Researcher: The target is a ribosomal protein L7Ae/L30e/S12e/Gadd45 domain-containing protein from Tissierellia bacterium: MKDKVLSLLGFAAKSRKLLSGARSVERGLQEQKVVLLIASTQMSRSALNRLNYQRDIPVIQEYTAEQLSQVIGKKNRHIIGITDPAMAKAMLEFSKQEVFFDENPSI

The starting design is an 81-residue minibinder: MSRAQEISIALLYLILNSEDEEILEEAYRIFERQGENYDDDRLSAVADLFKAYINALKEKDYEMVRAVRQIARNLLEEVQQ

Folding the sequences together gives this model.
């Protein structure tokens, strides 16, 4: 089974369309360059909320730090900021398909 | 315009204008033989995107085809600025 979000994440890394690590991502958020956050499942809600404090940037939190780090060729990465709108849109669409099936609120 | 940039544009153009797997595979083979002479991050990423496009067509993964085409369109606009 292929994970489409992780596949696009690899392309974003190679094309320099992402930032990784808390400092780089925080700077990118401040400069309004980050349009999607991808956080490891090990990242706490409070740490994530501090990074996204004054932003309504969407967040995908479905992968371990090991999965994220290996795909982008780094170590110990818990937070990634996507800077390309088309890649972010596609990642969100693929993630929403899975989240939508797992999330079934009463109508 | 550098030679790597010219090749990148050609590959992006093919993604946007062709769904013929045989033509695309032949184009990729030609690029591989020539691409070994270039050390360019943008071209490397575009080549990987091109391979992903071919694979998506083969697997009939039309959601990925659409995503790859949109990414290619944005990259082409970026290069032409």
């Amino acid at each position: 089974m292929k994970d489409k979000v992780l596949s696009l994440l690899g392309f974003a890394a190679k094309s320099r369309k992402l930032l990784s690590g808390a400092r780089s991502v925080e700077r990118g958020l401040q400069e309004q360059k980050v349009v999607l956050l991808i956080a490891s499942t090990q990242m706490s809600r409070s740490a994530l909320n501090r990074l996204n404090y004054q932003r309504d940037i969407p967040v995908i939190q479905e992968y371990t730090a090991e999965q994220l780090s290996q795909v982008i060729g780094k170590k110990n990465r818990h937070i990634i900021g996507i800077t390309d709108p088309a890649m972010a849109k596609a990642m969100l669409e693929f993630s929403k398909q899975e989240v939508f099936f797992d999330e079934n609120p009463s109508i | 315009m550098s030679r790597a940039q010219e090749i990148s544009i050609a590959l992006l153009y093919l993604i946007l204008n062709s769904e013929d797997e045989e033509i695309l595979e032949e184009a990729y083979r030609i690029f591989e033989r020539q691409g070994e002479n270039y050390d360019d991050d943008r071209l490397s990423a575009v080549a990987d995107l091109f391979k992903a496009y071919i694979n998506a067509l083969k697997e009939k993964d039309y959601e990925m085809v659409r995503a790859v085409r949109q990414i290619a369109r944005n990259l082409l606009e970026e290069v032409q600025q």

How does it sit on the target?

Modeller: The prediction cannot place it reliably, so none of its residues has a known partner. All structures here are computed, and every verdict on binding comes from those predicted interfaces, with nothing measured.

Researcher: The first step mutates the binder at Ala52Met in helix 3, Asp61Ser in a loop and Leu75Phe in helix 4. What happens?

Modeller: It ranks about level with the start, which remains the running best. Met52 and Phe75 lie against target Phe11, and Ser61 grazes target Lys4, but these contacts bring no net gain.

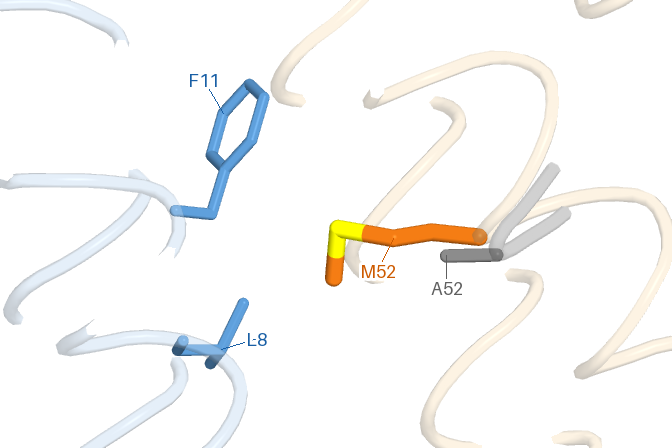
Ala52Met near target Leu8 and Phe11, with the old side chain gray, the new one orange and target residues blue. Here and below, any dashes link polar atoms that lie close in one sampled model; some don't hold up in repeat predictions, and the text doesn't count them.

Researcher: What about Asp41Glu alone, in helix 3?

Modeller: The ranking hardly moves, and we keep the start. A slightly longer acidic side chain is not enough to settle the binder anywhere.

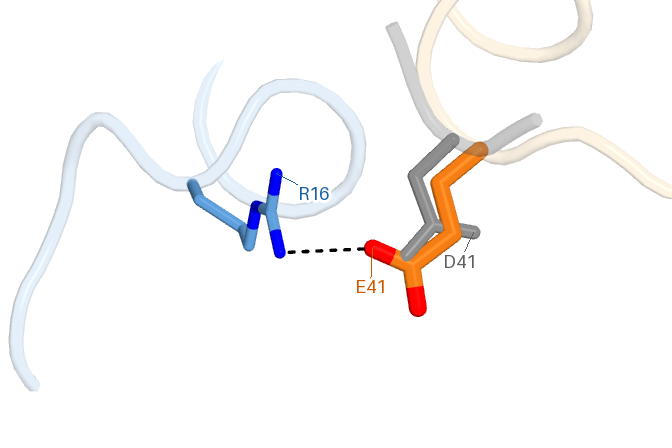
Asp41Glu with target Arg16.

Researcher: And Glu63Ser, Ala67Gly and Asn74His, all in helix 4?

Modeller: That ranks worse than the start, and the placement stays uncertain. Glycine may loosen the helix, though the three effects cannot be separated.

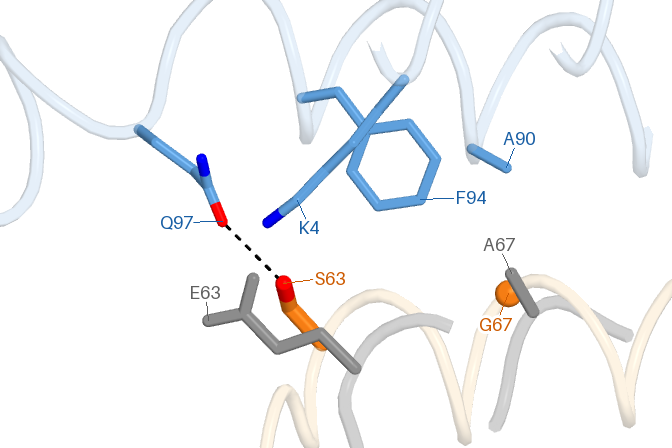
Glu63Ser and Ala67Gly with target Lys4, Ala90, Phe94 and Gln97.

Researcher: How do Asp48Pro in helix 3 and Ala67Pro in helix 4 fare?

Modeller: They are predicted to impair binding, again without a dependable position. Proline inside a helix breaks backbone hydrogen bonding, a plausible cause.

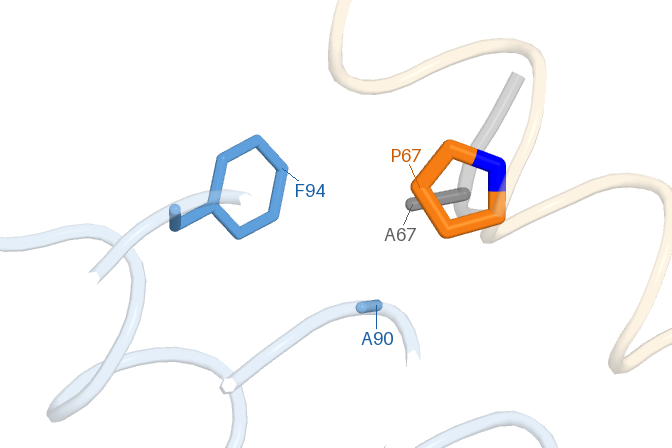
Ala67Pro with target Ala90 and Phe94.

Researcher: Next are Glu59Tyr in helix 3 and Asp61Asn in the loop.

Modeller: This pair ranks worse, so the start stands. Both remove negative charge, but with the binder still unplaced, contacts offer no explanation.

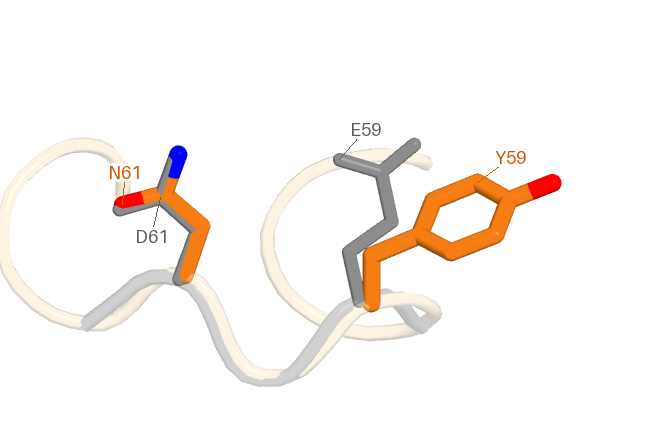
Asp61Asn and Glu59Tyr, with the old binder laid onto the new pose and no target residue close enough to draw.

Researcher: What if Asp41Glu is combined with Asp48Tyr and Glu63Pro?

Modeller: The trio is predicted to improve binding and becomes the running best. The binder now has a defined position: Glu41 forms a salt bridge with target Arg16, Tyr48 rests against target Phe11 and Lys14, and Pro63 meets target Phe94. Tyrosine offers a broad face for packing, and proline is usually tolerated near the start of a helix, where this one sits. Glu41 alone changes little, so at least one of the others probably matters.

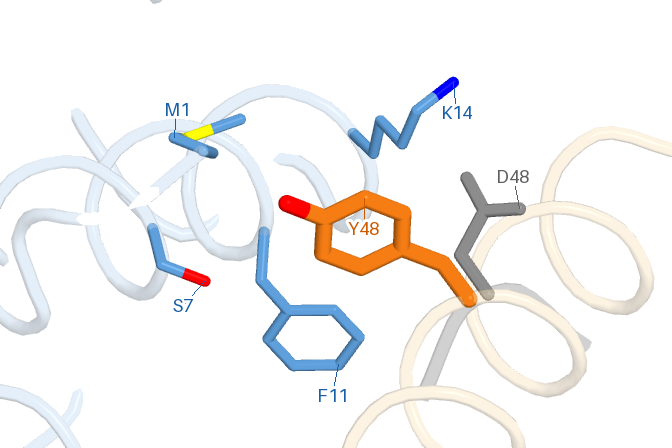
Asp48Tyr with target Met1, Ser7, Phe11 and Lys14.

Researcher: From that design, what do Glu41Met and Ile71Ala do?

Modeller: Glu41 holds the Arg16 bridge, and Ile71, in helix 4, contacts target Phe11 and Met87. The variant ranks far worse and is dropped. Its placement becomes unreliable, perhaps because it gives up both a charge pair and hydrophobic bulk.

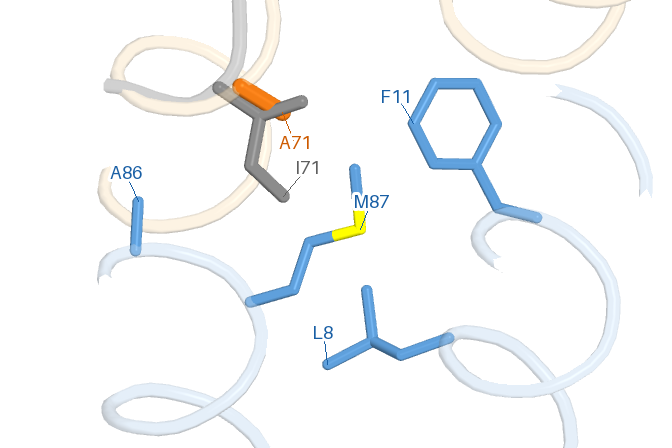
Ile71Ala, laid onto the earlier design's pose, with target Leu8, Phe11, Ala86 and Met87.

Researcher: And Met64Phe, in helix 4?

Modeller: Met64 lies against target Leu8 and Phe94. The mutation is expected to enhance affinity and joins the running best. Phe64 keeps those partners and also reaches target Lys4. A rigid ring likely fills this greasy patch better than flexible methionine.

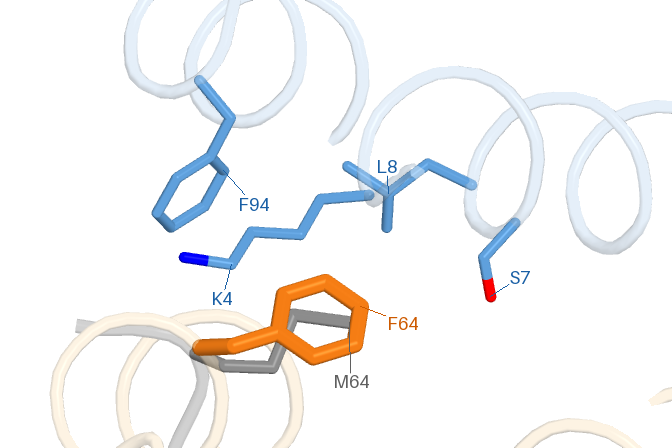
Met64Phe with target Lys4, Ser7, Leu8 and Phe94.

Researcher: Then come Ser44Glu, Asp61Gln and Phe64Ile together.

Modeller: Ser44, in helix 3, just brushes target Lys14, Asp61 makes a salt bridge with target Lys4, and Phe64 covers the patch beside it. Replacing them is predicted to impair binding severely, so all three stay. The binder loses its defined position. Removing the charge and ring next to Lys4 could explain that, though Glu44 may contribute.

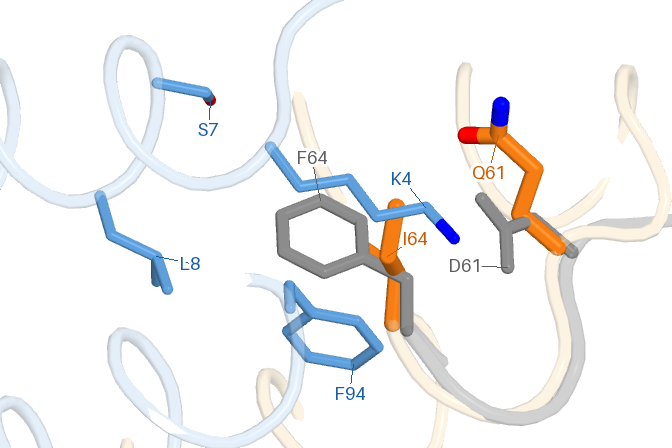
Phe64Ile and Asp61Gln, laid onto the earlier design's pose, with target Lys4, Ser7, Leu8 and Phe94.

Researcher: What does Leu75Gln do on its own?

Modeller: Leu75 touches target Phe11 from helix 4. The variant ranks better and is carried forward. Gln75 touches the same ring, so the contacts do not explain the gain. Possibly the site is partly exposed and suits a polar tip.

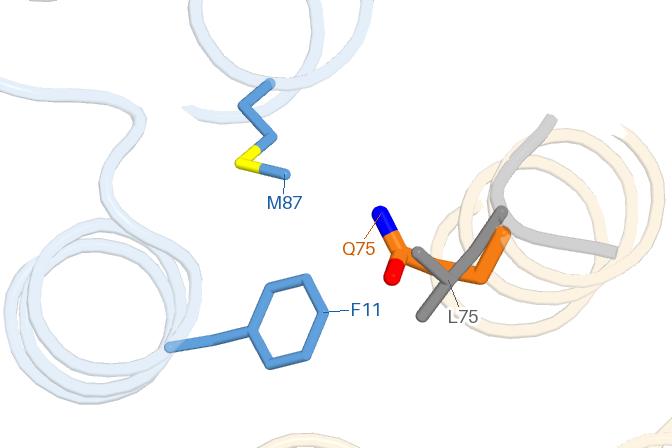
Leu75Gln with target Phe11 and Met87.

Researcher: How about Gln5Lys in helix 1, with Phe31Tyr and Glu32Thr in helix 2?

Modeller: None of the old residues has a lasting contact with the target. Predicted binding is essentially unchanged, and the running best stands. The new residues make no lasting contact either. Binder Glu78 loses its close approach to the similarly charged target Asp84, without evident benefit.

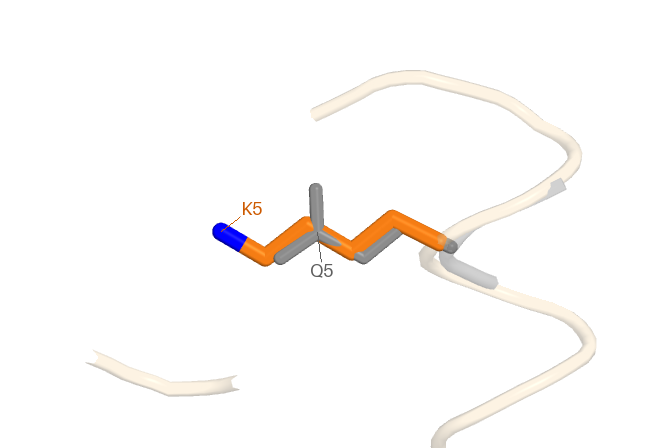
Gln5Lys, with no target residue close enough to draw.

Researcher: What about Leu49Ala, in helix 3?

Modeller: Leu49 sits against target Phe11. Alanine is expected to reduce affinity sharply, so leucine stays. Ala49 still touches the ring, but a methyl group presumably covers too little of it, and may support the binder's own core less well.

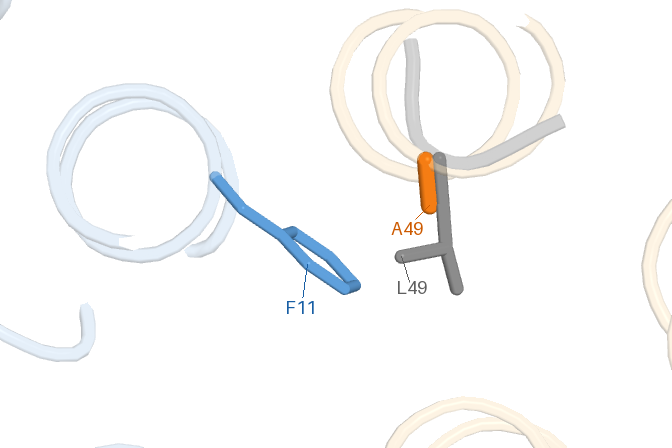
Leu49Ala with target Phe11.

Researcher: And Ile71Val?

Modeller: Ile71 spans target Phe11 and Met87. Valine ranks worse and is not kept. It retains Phe11 but loses Met87, suggesting that isoleucine's extra carbon supplies useful reach. That also fits the earlier loss in the variant containing Ala71.

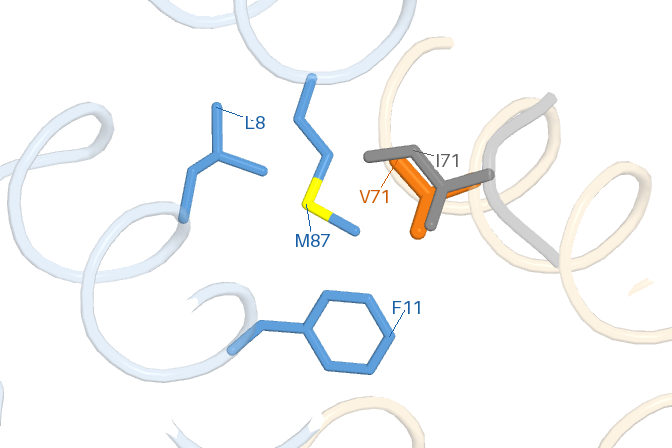
Ile71Val with target Leu8, Phe11 and Met87.

Researcher: Next, Glu22Lys in helix 2 with Ala52Leu in helix 3.

Modeller: Glu22 has no regular target partner, and Ala52 only skims target Ser7. The pair is predicted to improve binding greatly and becomes the running best. Leu52 nestles against target Met1 and Ser7, while Lys22 stays out of the interface. Added packing is a likely reason, but the charge reversal cannot be excluded. Bulk here is no guarantee, since Met52 gives no net gain with different companions in the first step.

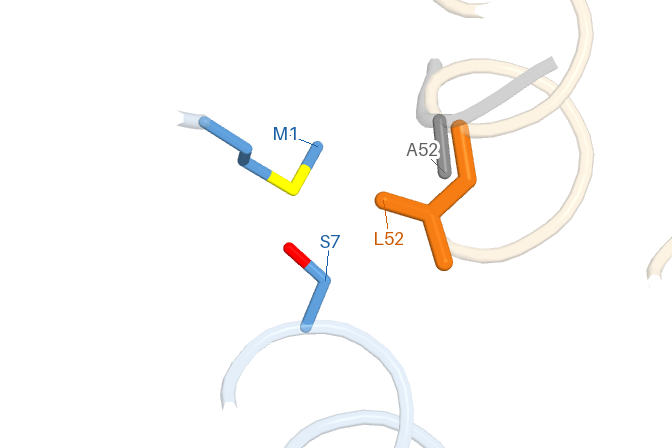
Ala52Leu with target Met1 and Ser7.

Researcher: What do Ala45Val and Leu49Tyr do in helix 3?

Modeller: Ala45 fits against target Phe11, Lys14 and Ser15, and Leu49 also meets Phe11. This variant ranks far worse and is set aside. It has no reliable placement, and one or both larger side chains may crowd a snug site.

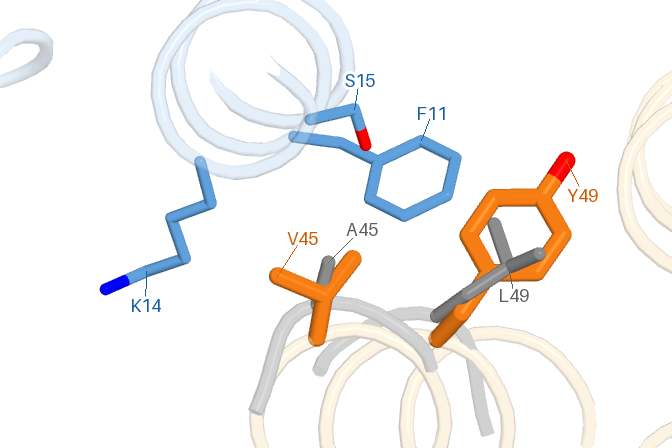
Ala45Val and Leu49Tyr with target Phe11, Lys14 and Ser15.

Researcher: And Arg29Lys and Glu32Thr in helix 2, with Asn55Asp in helix 3?

Modeller: The first two positions have no persistent target contact, and Asn55 grazes target Met1. The ranking is about the same, leaving the running best in place. Asp55 still only grazes Met1, and binder Phe64 picks up a contact with it, apparently of little consequence.

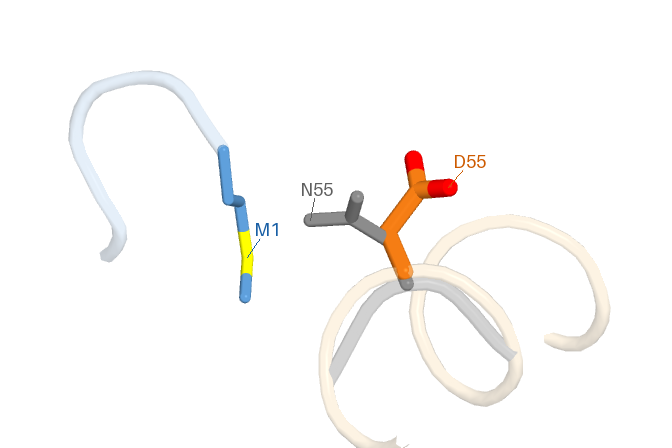
Asn55Asp with target Met1.

Researcher: Which design is best overall?

Modeller: The one carrying Glu22Lys, Asp41Glu, Asp48Tyr, Ala52Leu, Glu63Pro, Met64Phe and Leu75Gln. It ranks far better than the start, and its interface is predicted with confidence. Its sequence is: MSRAQEISIALLYLILNSEDEKILEEAYRIFERQGENYDDERLSAVAYLFKLYINALKEKDYPFVRAVRQIARNQLEEVQQ

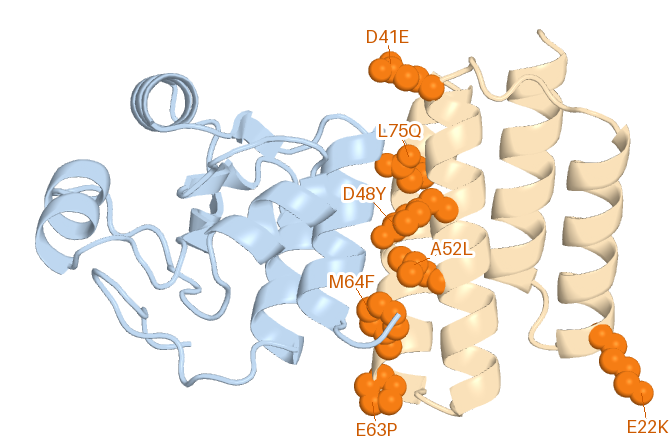
The final complex, with the target pale blue, the binder pale orange and side chains that differ from the start as orange spheres.

Researcher: So what does this target want from a binder?

Modeller: The predictions favor close packing around target Phe11, supplied by binder helices 3 and 4. That means a small Ala45, a medium hydrophobic Leu49, an Ile71 long enough to reach target Met87, and Gln75 in preference to leucine. Binder Tyr48 adds a ring against target Gly10, Phe11 and Lys14, plus a hydrogen bond to the backbone of target Ser7.

Nearby, they favor aromatic Phe64 against target Lys4, Leu8 and Phe94, with compact Pro63 and Ala67 also meeting Phe94. Binder Leu52 covers target Met1 and Ser7.

Complementary charges surround this packing: binder Glu41 with target Arg16, Asp61 with Lys4, Arg66 with Glu93, and Glu78 with Lys17. Their individual worth is not established.

The predictions argue against shrinking binder Leu49 or Ile71. On evidence from combined mutations only, they also disfavor enlarging positions 45 and 49, removing the acids at 41 and 61, and putting proline or glycine inside the contacting helices.